Tuning an antibody against a DUF2283 domain-containing protein

The starting design is an antibody Fv whose heavy chain (HC) and light chain (LC) both rest against the target, a DUF2283 domain-containing protein from Bacillota. Every structure and binding outcome here is computed, and none is measured.

Target: MIIVEKNEGVKINYSVDGTKLTLNDEMTLDLGKYERDFPVHIDICTNKFGFLSFGLSEKYVAQIDIPAREYQEVQNGTDEEGNPKIEMVPVAFDMDKVKLTLWSLEG

Starting design: VH: QVQLVQSGAEVKKPGSSVKVSCKASGGSFIDYGMHWVRQAPGQGLEWMGIILPAYYATYYNQRFKGRVTITADESTSTAYMELSSLRSEDTAVYYCARQRSPDPSRHIPAVWGQGTLVTVSS VL: DIVMTQTPLSLSVTPGQPASISCRSSQSIEDDYGTNYLHWYLQKPGQSPQLLIYEGSNRFSGVPDRFSGSGSGTDFTLKISRVEAEDVGVYYCMQSAPPPPTFGQGTKLEIK

This is the structural model for those sequences.
Amino acid sequence: MIIVEKNEGVKINYSVDGTKLTLNDEMTLDLGKYERDFPVHIDICTNKFGFLSFGLSEKYVAQIDIPAREYQEVQNGTDEEGNPKIEMVPVAFDMDKVKLTLWSLEG
Amino acid sequence: QVQLVQSGAEVKKPGSSVKVSCKASGGSFIDYGMHWVRQAPGQGLEWMGIILPAYYATYYNQRFKGRVTITADESTSTAYMELSSLRSEDTAVYYCARQRSPDPSRHIPAVWGQGTLVTVSS
Amino acid sequence: DIVMTQTPLSLSVTPGQPASISCRSSQSIEDDYGTNYLHWYLQKPGQSPQLLIYEGSNRFSGVPDRFSGSGSGTDFTLKISRVEAEDVGVYYCMQSAPPPPTFGQGTKLEIK
């Protein structure tokens, strides 16, 4: 993952296992399931109790940006005329291309 | 009316794993969170976690860190809870419970399964 | 974790008489919009828990109106205006404000 710190201060703990991101040993997201043919943006917020939620709440904790799915050409045999049959297949999801932006828990 | 039917009772040895199933019928499966709660014999209730299928998200009680895995299979409307590295203190009735509303921020167990007794003994 | 403390731990009530159960949280579970993240459950003998009251005072579908919830912040009360034989079991409060959600230790209701 590409880690960006938005501001100074203590940030939420996180861990990564394969395509899964866990925040605060509490909330686990399967980021591979979010991949689309367009870029995806996810806001993780919290309320005064510290319960992590999607979308707008009292303050940002983290933001996740997943790039659009990539495709590659693969030859799938030949046609009756001897021309290559080209197929567009998706490139595997790459967690290293995902950006995680962390916000200060204090501000 | 939503109904939740859980898998049958299990007897397990320490160090093994158990996977309890919870099949939902009579309502939307993907739109509601599914809680897991356990109750040791003669004791109170302990929240283990919740899955939000529509959000590809799970929340865990940190007490079970690394030992509990909650999953869902939308095609069968079935949620699963797997608990690994079992110990005798994991002997309990395990309940699934569907959330009251589809609001992903309102974590209220409302409709409960019948419970699954898991006994861990040597 | 938030500790939920119920009193009394046991009740013995004559049928037709009222009952009252208190639940106290170790910190406030009321948000800035006035929502109380406090819920009440009944577990009848040999049965799964059933939701009675959610968010302090709202009765869940099918719950008789003799059950009512009140309180805010840290102090909550479940009242049964006239206890019936079917009300026996263990009552639990639960908070869902800060993670993890936690339950009270339970209050056993018996018929005298």
């Amino acid at each position: 993952m590409i880690i960006v710190e938005k501001n100074e201060g203590v940030k939420i703990n996180y861990s990564v296992d394969g395509t899964k991101l866990t925040l605060n040993d509490e909330m686990t997201l399967d980021l591979g399931k979010y991949e689309r043919d367009f870029p995806v943006h996810i806001d993780i917020c919290t309320n005064k109790f510290g319960f992590l939620s999607f979308g707008l709440s009292e303050k940002y904790v983290a933001q996740i940006d997943i790039p659009a799915r990539e495709y590659q050409e693969v030859q799938n045999g030949t046609d009756e005329e001897g021309n290559p049959k080209i197929e567009m297949v998706p490139v595997a999801f790459d967690m290293d291309k995902v950006k995680l932006t962390l916000w200060s828990l204090e501000g | 009316q939503v109904q939740l039917v859980q898998s049958g009772a299990e007897v397990k040895k320490p160090g093994s794993s158990v996977k309890v199933s919870c099949k939902a019928s009579g309502g939307s499966f993907i739109d509601y969170g599914m809680h897991w709660v356990r109750q040791a014999p003669g004791q109170g209730l302990e929240w283990m976690g919740i899955i939000l299928p529509a959000y590809y998200a799970t929340y865990y009680n940190q007490r079970f860190k690394g030992r509990v895995t909650i999953t869902a299979d939308e095609s069968t409307s079935t949620a699963y809870m797997e608990l690994s590295s079992l110990r005798s203190e994991d002997t309990a009735v395990y309940y699934c419970a569907r959330q009251r509303s589809p609001d992903p921020s309102r974590h209220i167990p409302a409709v409960w399964g019948q419970g699954t007794l898991v006994t861990v003994s040597s | 974790d938030i500790v939920m403390t119920q009193t009394p731990l046991s009740l013995s009530v004559t049928p037709g008489q009222p009952a009252s159960i208190s639940c106290r949280s170790s910190q406030s579970i009321e948000d800035d919009y006035g929502t109380n993240y406090l819920h009440w459950y009944l577990q009848k003998p040999g049965q799964s828990p059933q939701l009675l009251i959610y968010e302090g005072s709202n009765r869940f579908s099918g719950v008789p109106d003799r059950f009512s919830g009140s309180g805010s912040g840290t102090d909550f009360t479940l009242k049964i205006s006239r206890v019936e034989a079917e009300d026996v079991g263990v009552y639990y409060c639960m908070q869902s404000a800060p993670p993890p959600p936690t339950f009270g230790q339970g209050t056993k209701l018996e018929i005298k």

Numbering runs sequentially along each chain. In and just after CDR-H2, HC Y56, T58 and Y60 pair backbone to backbone with target D30, T28 and E26, as neighboring strands do. CDR-H3 meets target F51, while the LC loops gather around target F49. Each round mutates the template, meaning the best design so far.

HC Y59, in CDR-H2, lies against target M27, F51 and L52 and hydrogen-bonds to the L52 backbone. Does HC Y59->D make the antibody a less effective predicted binder? Yes, far less effective. No reliable pose emerges, probably because a short, charged side chain cannot replace a ring on this hydrophobic patch.

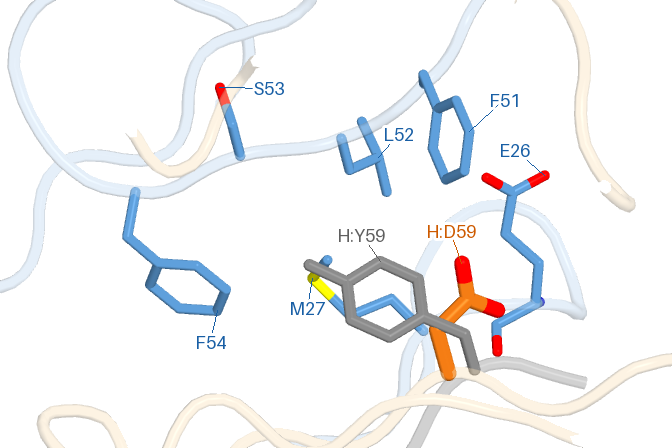
HC Y59->D, with the old side chain gray, the new one orange, and target residues including M27, F51 and L52 blue. Only one of the repeated predictions is pictured each time, with dashes for its possible hydrogen bonds; the text counts only contacts that most of the models share.

In the same loop, HC Y55 touches target F54, and its backbone hydrogen-bonds to target Y34. Does HC Y55->T raise, lower or preserve predicted binding? It lowers it sharply. Threonine keeps both contacts and also leans on Y34, but HC Y56 and Y60 lose their backbone pairing, and HC Y56 leaves target Y34. The smaller residue seems to unsettle the whole segment.

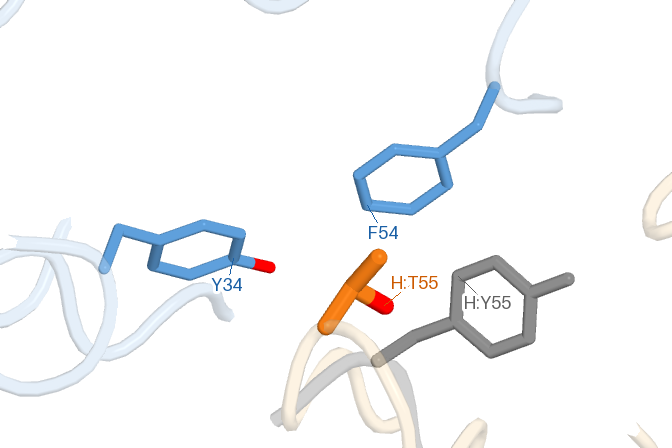
HC Y55->T beside target Y34 and F54.

HC H107, in CDR-H3, rests on target F51. True or false: HC H107->V is predicted to bind less tightly than the template? True. Valine still reaches F51, but presumably matches its face less well than a flat ring does.

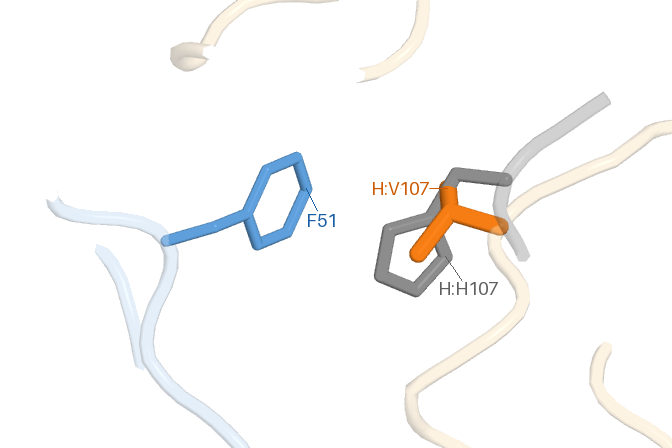
HC H107->V beside target F51.

LC P99, in CDR-L3, contacts target E26 and F51. Is LC P99->T modelled as a stronger binder or a weaker one? A stronger one, and it becomes the template. Threonine stays against E26 and comes off F51 in this model. Its hydroxyl may suit the acidic neighbor better than proline's ring.

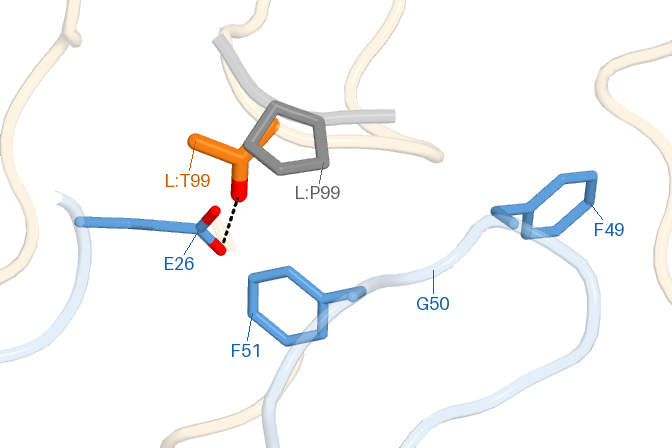
LC P99->T among target E26, F49 and F51.

Back at HC Y55, next to target Y34 and F54, is HC Y55->D positive, negative or null for predicted affinity? Strongly negative, most likely. Aspartate retains both contacts, and LC T99 now touches target F51. The likely cost is putting a charge where a large ring met target F54.

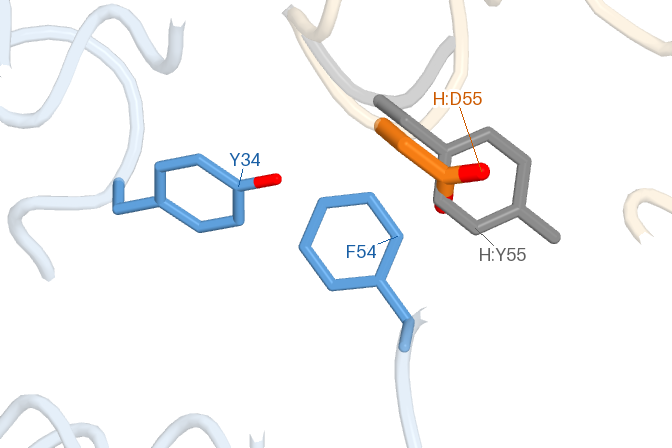
HC Y55->D beside target Y34 and F54.

LC I29, in CDR-L1, only grazes target F49. Is LC I29->L expected to make binding less effective? No, it is about equally effective, and the template stays. Leucine is just as peripheral, which may be why the swap matters little.

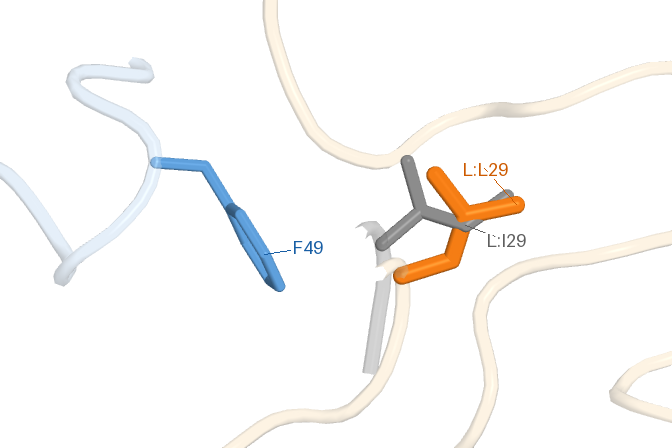
LC I29->L near target F49.

HC Y55->L replaces the ring that touches target F54 with an aliphatic side chain. Does it raise, lower or preserve computed binding? It lowers it. Leucine keeps that contact and the backbone bond to target Y34. It costs less than threonine or aspartate, suggesting that hydrophobic bulk helps here and an aromatic ring helps more.

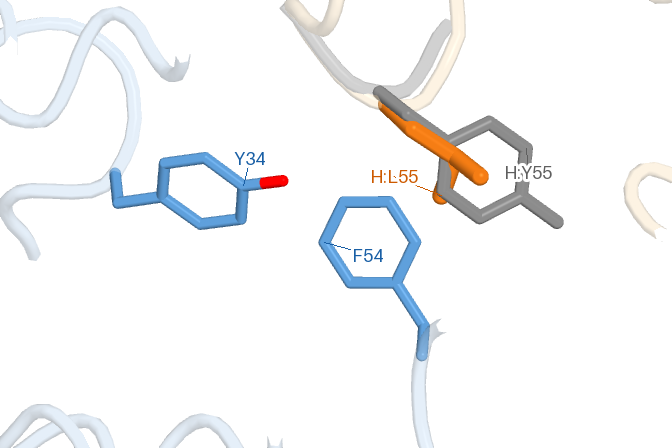
HC Y55->L beside target Y34 and F54.

HC T58 pairs through its backbone with target T28. True or false: HC T58->I binds less tightly in the prediction? False; it binds more tightly and joins LC P99->T in the template. The pairing persists, and HC S105 gains contact with target F51. Isoleucine plausibly keeps threonine's preference for a strand shape while adding nonpolar bulk.

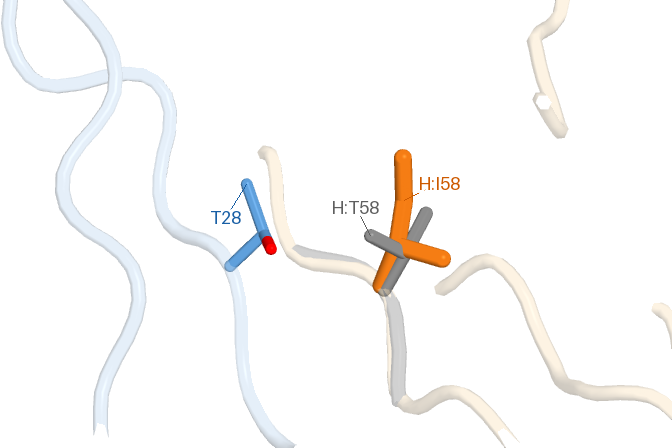
HC T58->I opposite target T28.

With HC I58 now paired to target T28, does HC I58->L give a stronger or a weaker predicted binder? A much weaker one. The backbone bond remains, so the contacts do not explain the drop. Threonine and isoleucine both branch at the beta carbon, which favors an extended backbone, and leucine's lack of that branch may be the difference.

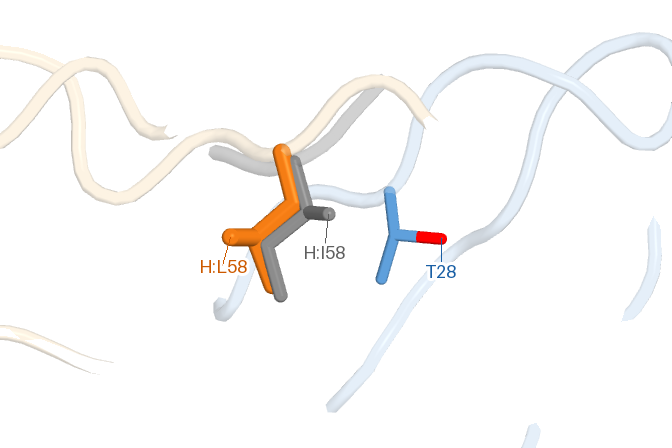
HC I58->L opposite target T28.

The backbone of LC E30, in CDR-L1, hydrogen-bonds to target K48. How does LC E30->D rate for predicted affinity: positive, negative or null? Negative, most likely. Both bond and charge survive, leaving no clear cause, though the shorter side chain might alter the loop's preferred shape.

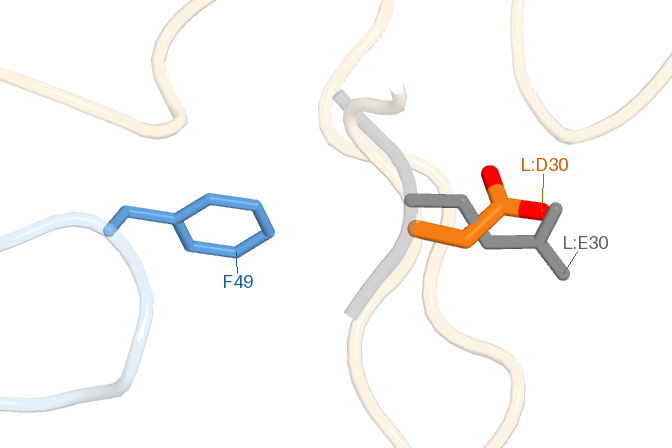
LC E30->D near target F49.

HC A57, in CDR-H2, touches target F54. Does HC A57->I leave the antibody less effective at binding in the model? No, about equally effective, so the template keeps alanine. Isoleucine reaches target M27 and L29 as well as F54, but a wider footprint need not improve predicted binding.

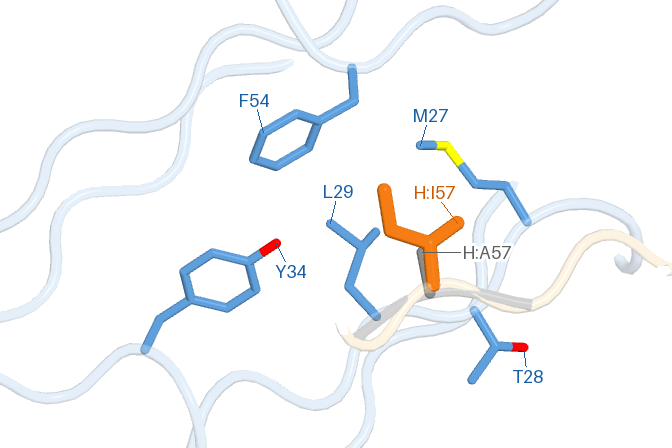
HC A57->I among target M27, L29 and F54.

HC Y56 pairs with target D30 and lays its ring against target K33 and Y34. Is HC Y56->L expected to raise, lower or preserve binding? It lowers it greatly. The complex can no longer be placed with confidence, perhaps because a forked aliphatic side chain fits poorly where the flat ring met the target's helix.

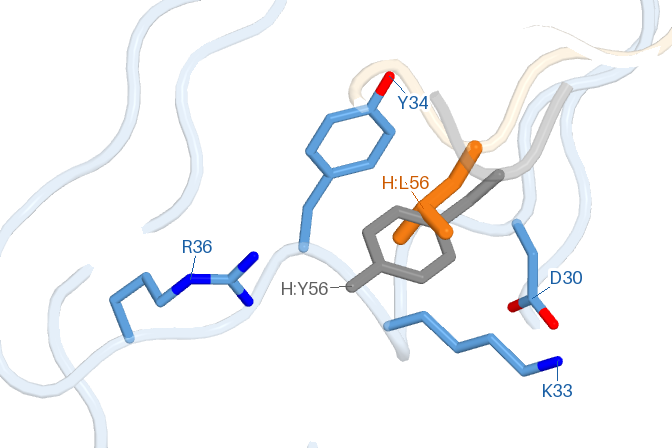
HC Y56->L with target D30, K33 and Y34.

LC P98, in CDR-L3, sits against target F49. True or false: LC P98->R loosens predicted binding? True. Arginine keeps that contact and hydrogen-bonds to the F49 backbone. LC T99 and P101 meet target F51 as HC S105 leaves it, and LC E30 loses its bond to target K48. The long, charged side chain may be hard to accommodate.

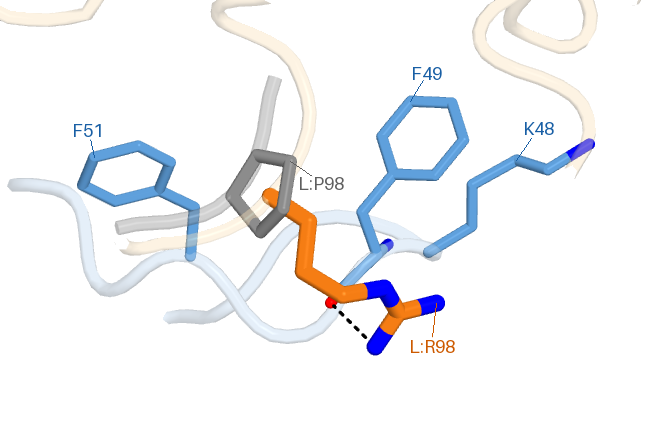
LC P98->R with target K48, F49 and F51.

LC P98->S replaces the same proline on target F49 with a small polar residue. Is the predicted binder stronger or weaker? Neither; it is about equivalent, and proline stays. Serine trades packing for a bond to the F49 backbone, and the LC A97 backbone bonds to target N47. The other shifts seen with arginine recur, hinting that arginine's size or charge was the trouble.

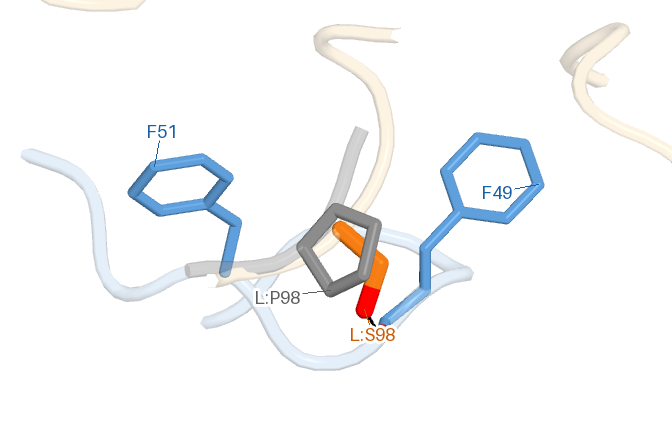
LC P98->S beside target F49 and F51.

HC H107 still presents its polar ring to target F51. Is HC H107->F positive, negative or null for computed affinity? Positive, most likely, and the template takes it on. Phenylalanine stays on F51, HC Y59 comes off it, and LC T99 shifts its packing from target E26 to F51. Since valine did worse, the benefit probably depends on being aromatic as well as hydrophobic.

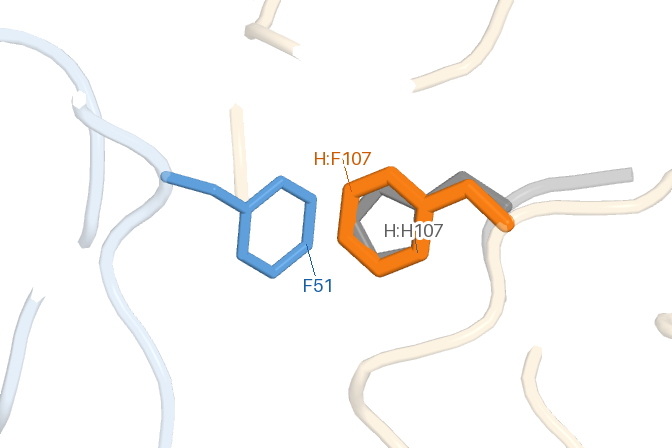
HC H107->F beside target F51.

Consider HC Y56 again, alongside target D30, K33 and Y34. Does HC Y56->E make predicted binding less effective? Yes. Glutamate keeps those contacts and adds a salt bridge to K33, but the charge pair apparently cannot repay the loss of the ring.

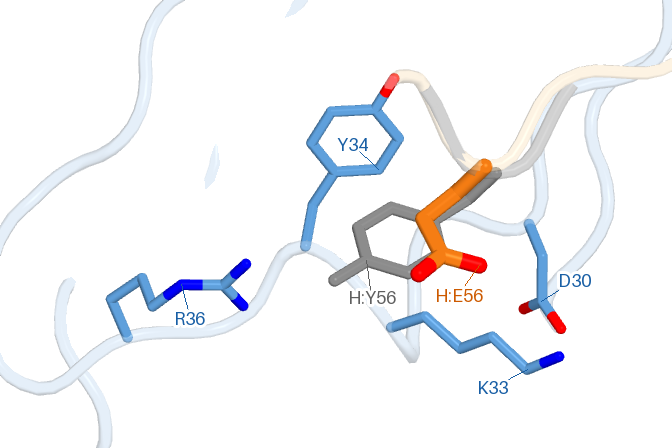
HC Y56->E with target D30, K33 and Y34.

HC Y56->M swaps the ring on target K33 and Y34 for a flexible, nonpolar chain. Does it raise, lower or preserve modelled binding? It lowers it, although those contacts and the pairing with target D30 remain. Methionine and glutamate may adapt better than leucine, yet none offers tyrosine's broad face.

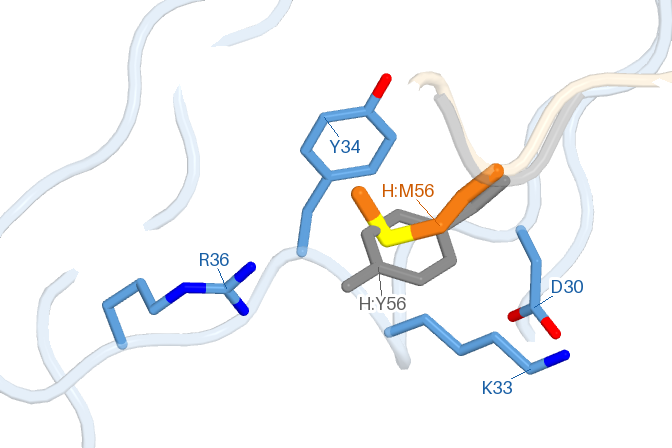
HC Y56->M with target D30, K33 and Y34.

The best design overall carries HC T58->I / HC H107->F / LC P99->T and is predicted to bind far better than the start. In its confidently modelled interface, LC T99 hydrogen-bonds to target E26.

Final design: VH: QVQLVQSGAEVKKPGSSVKVSCKASGGSFIDYGMHWVRQAPGQGLEWMGIILPAYYAIYYNQRFKGRVTITADESTSTAYMELSSLRSEDTAVYYCARQRSPDPSRFIPAVWGQGTLVTVSS VL: DIVMTQTPLSLSVTPGQPASISCRSSQSIEDDYGTNYLHWYLQKPGQSPQLLIYEGSNRFSGVPDRFSGSGSGTDFTLKISRVEAEDVGVYYCMQSAPTPPTFGQGTKLEIK

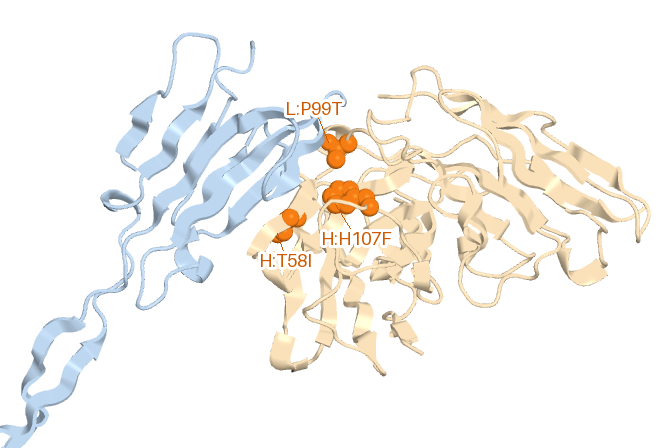
The final complex, with the target pale blue, the binder pale orange, and side chains that differ from the start as orange spheres.

Against this target, the predictions favor a CDR-H2 segment that pairs with the target strand from E26 to D30, with a beta-branched residue at HC 58, isoleucine being the best tried. Around it they favor tyrosines: HC Y55 on target F54, HC Y56 on target K33 and Y34, and HC Y59 on target M27 and L52. Target F51 is best met by a nonpolar aromatic ring at HC 107, and target E26 by threonine at LC 99.

There is some latitude for isoleucine at HC 57, leucine at LC 29 and serine at LC 98. The predictions disfavor leucine at HC 58, aspartate at LC 30 and arginine at LC 98. Most consistently, they disfavor giving up a ring at HC 55, 56, 59 or 107, even when the replacement keeps the same contacts or adds a salt bridge.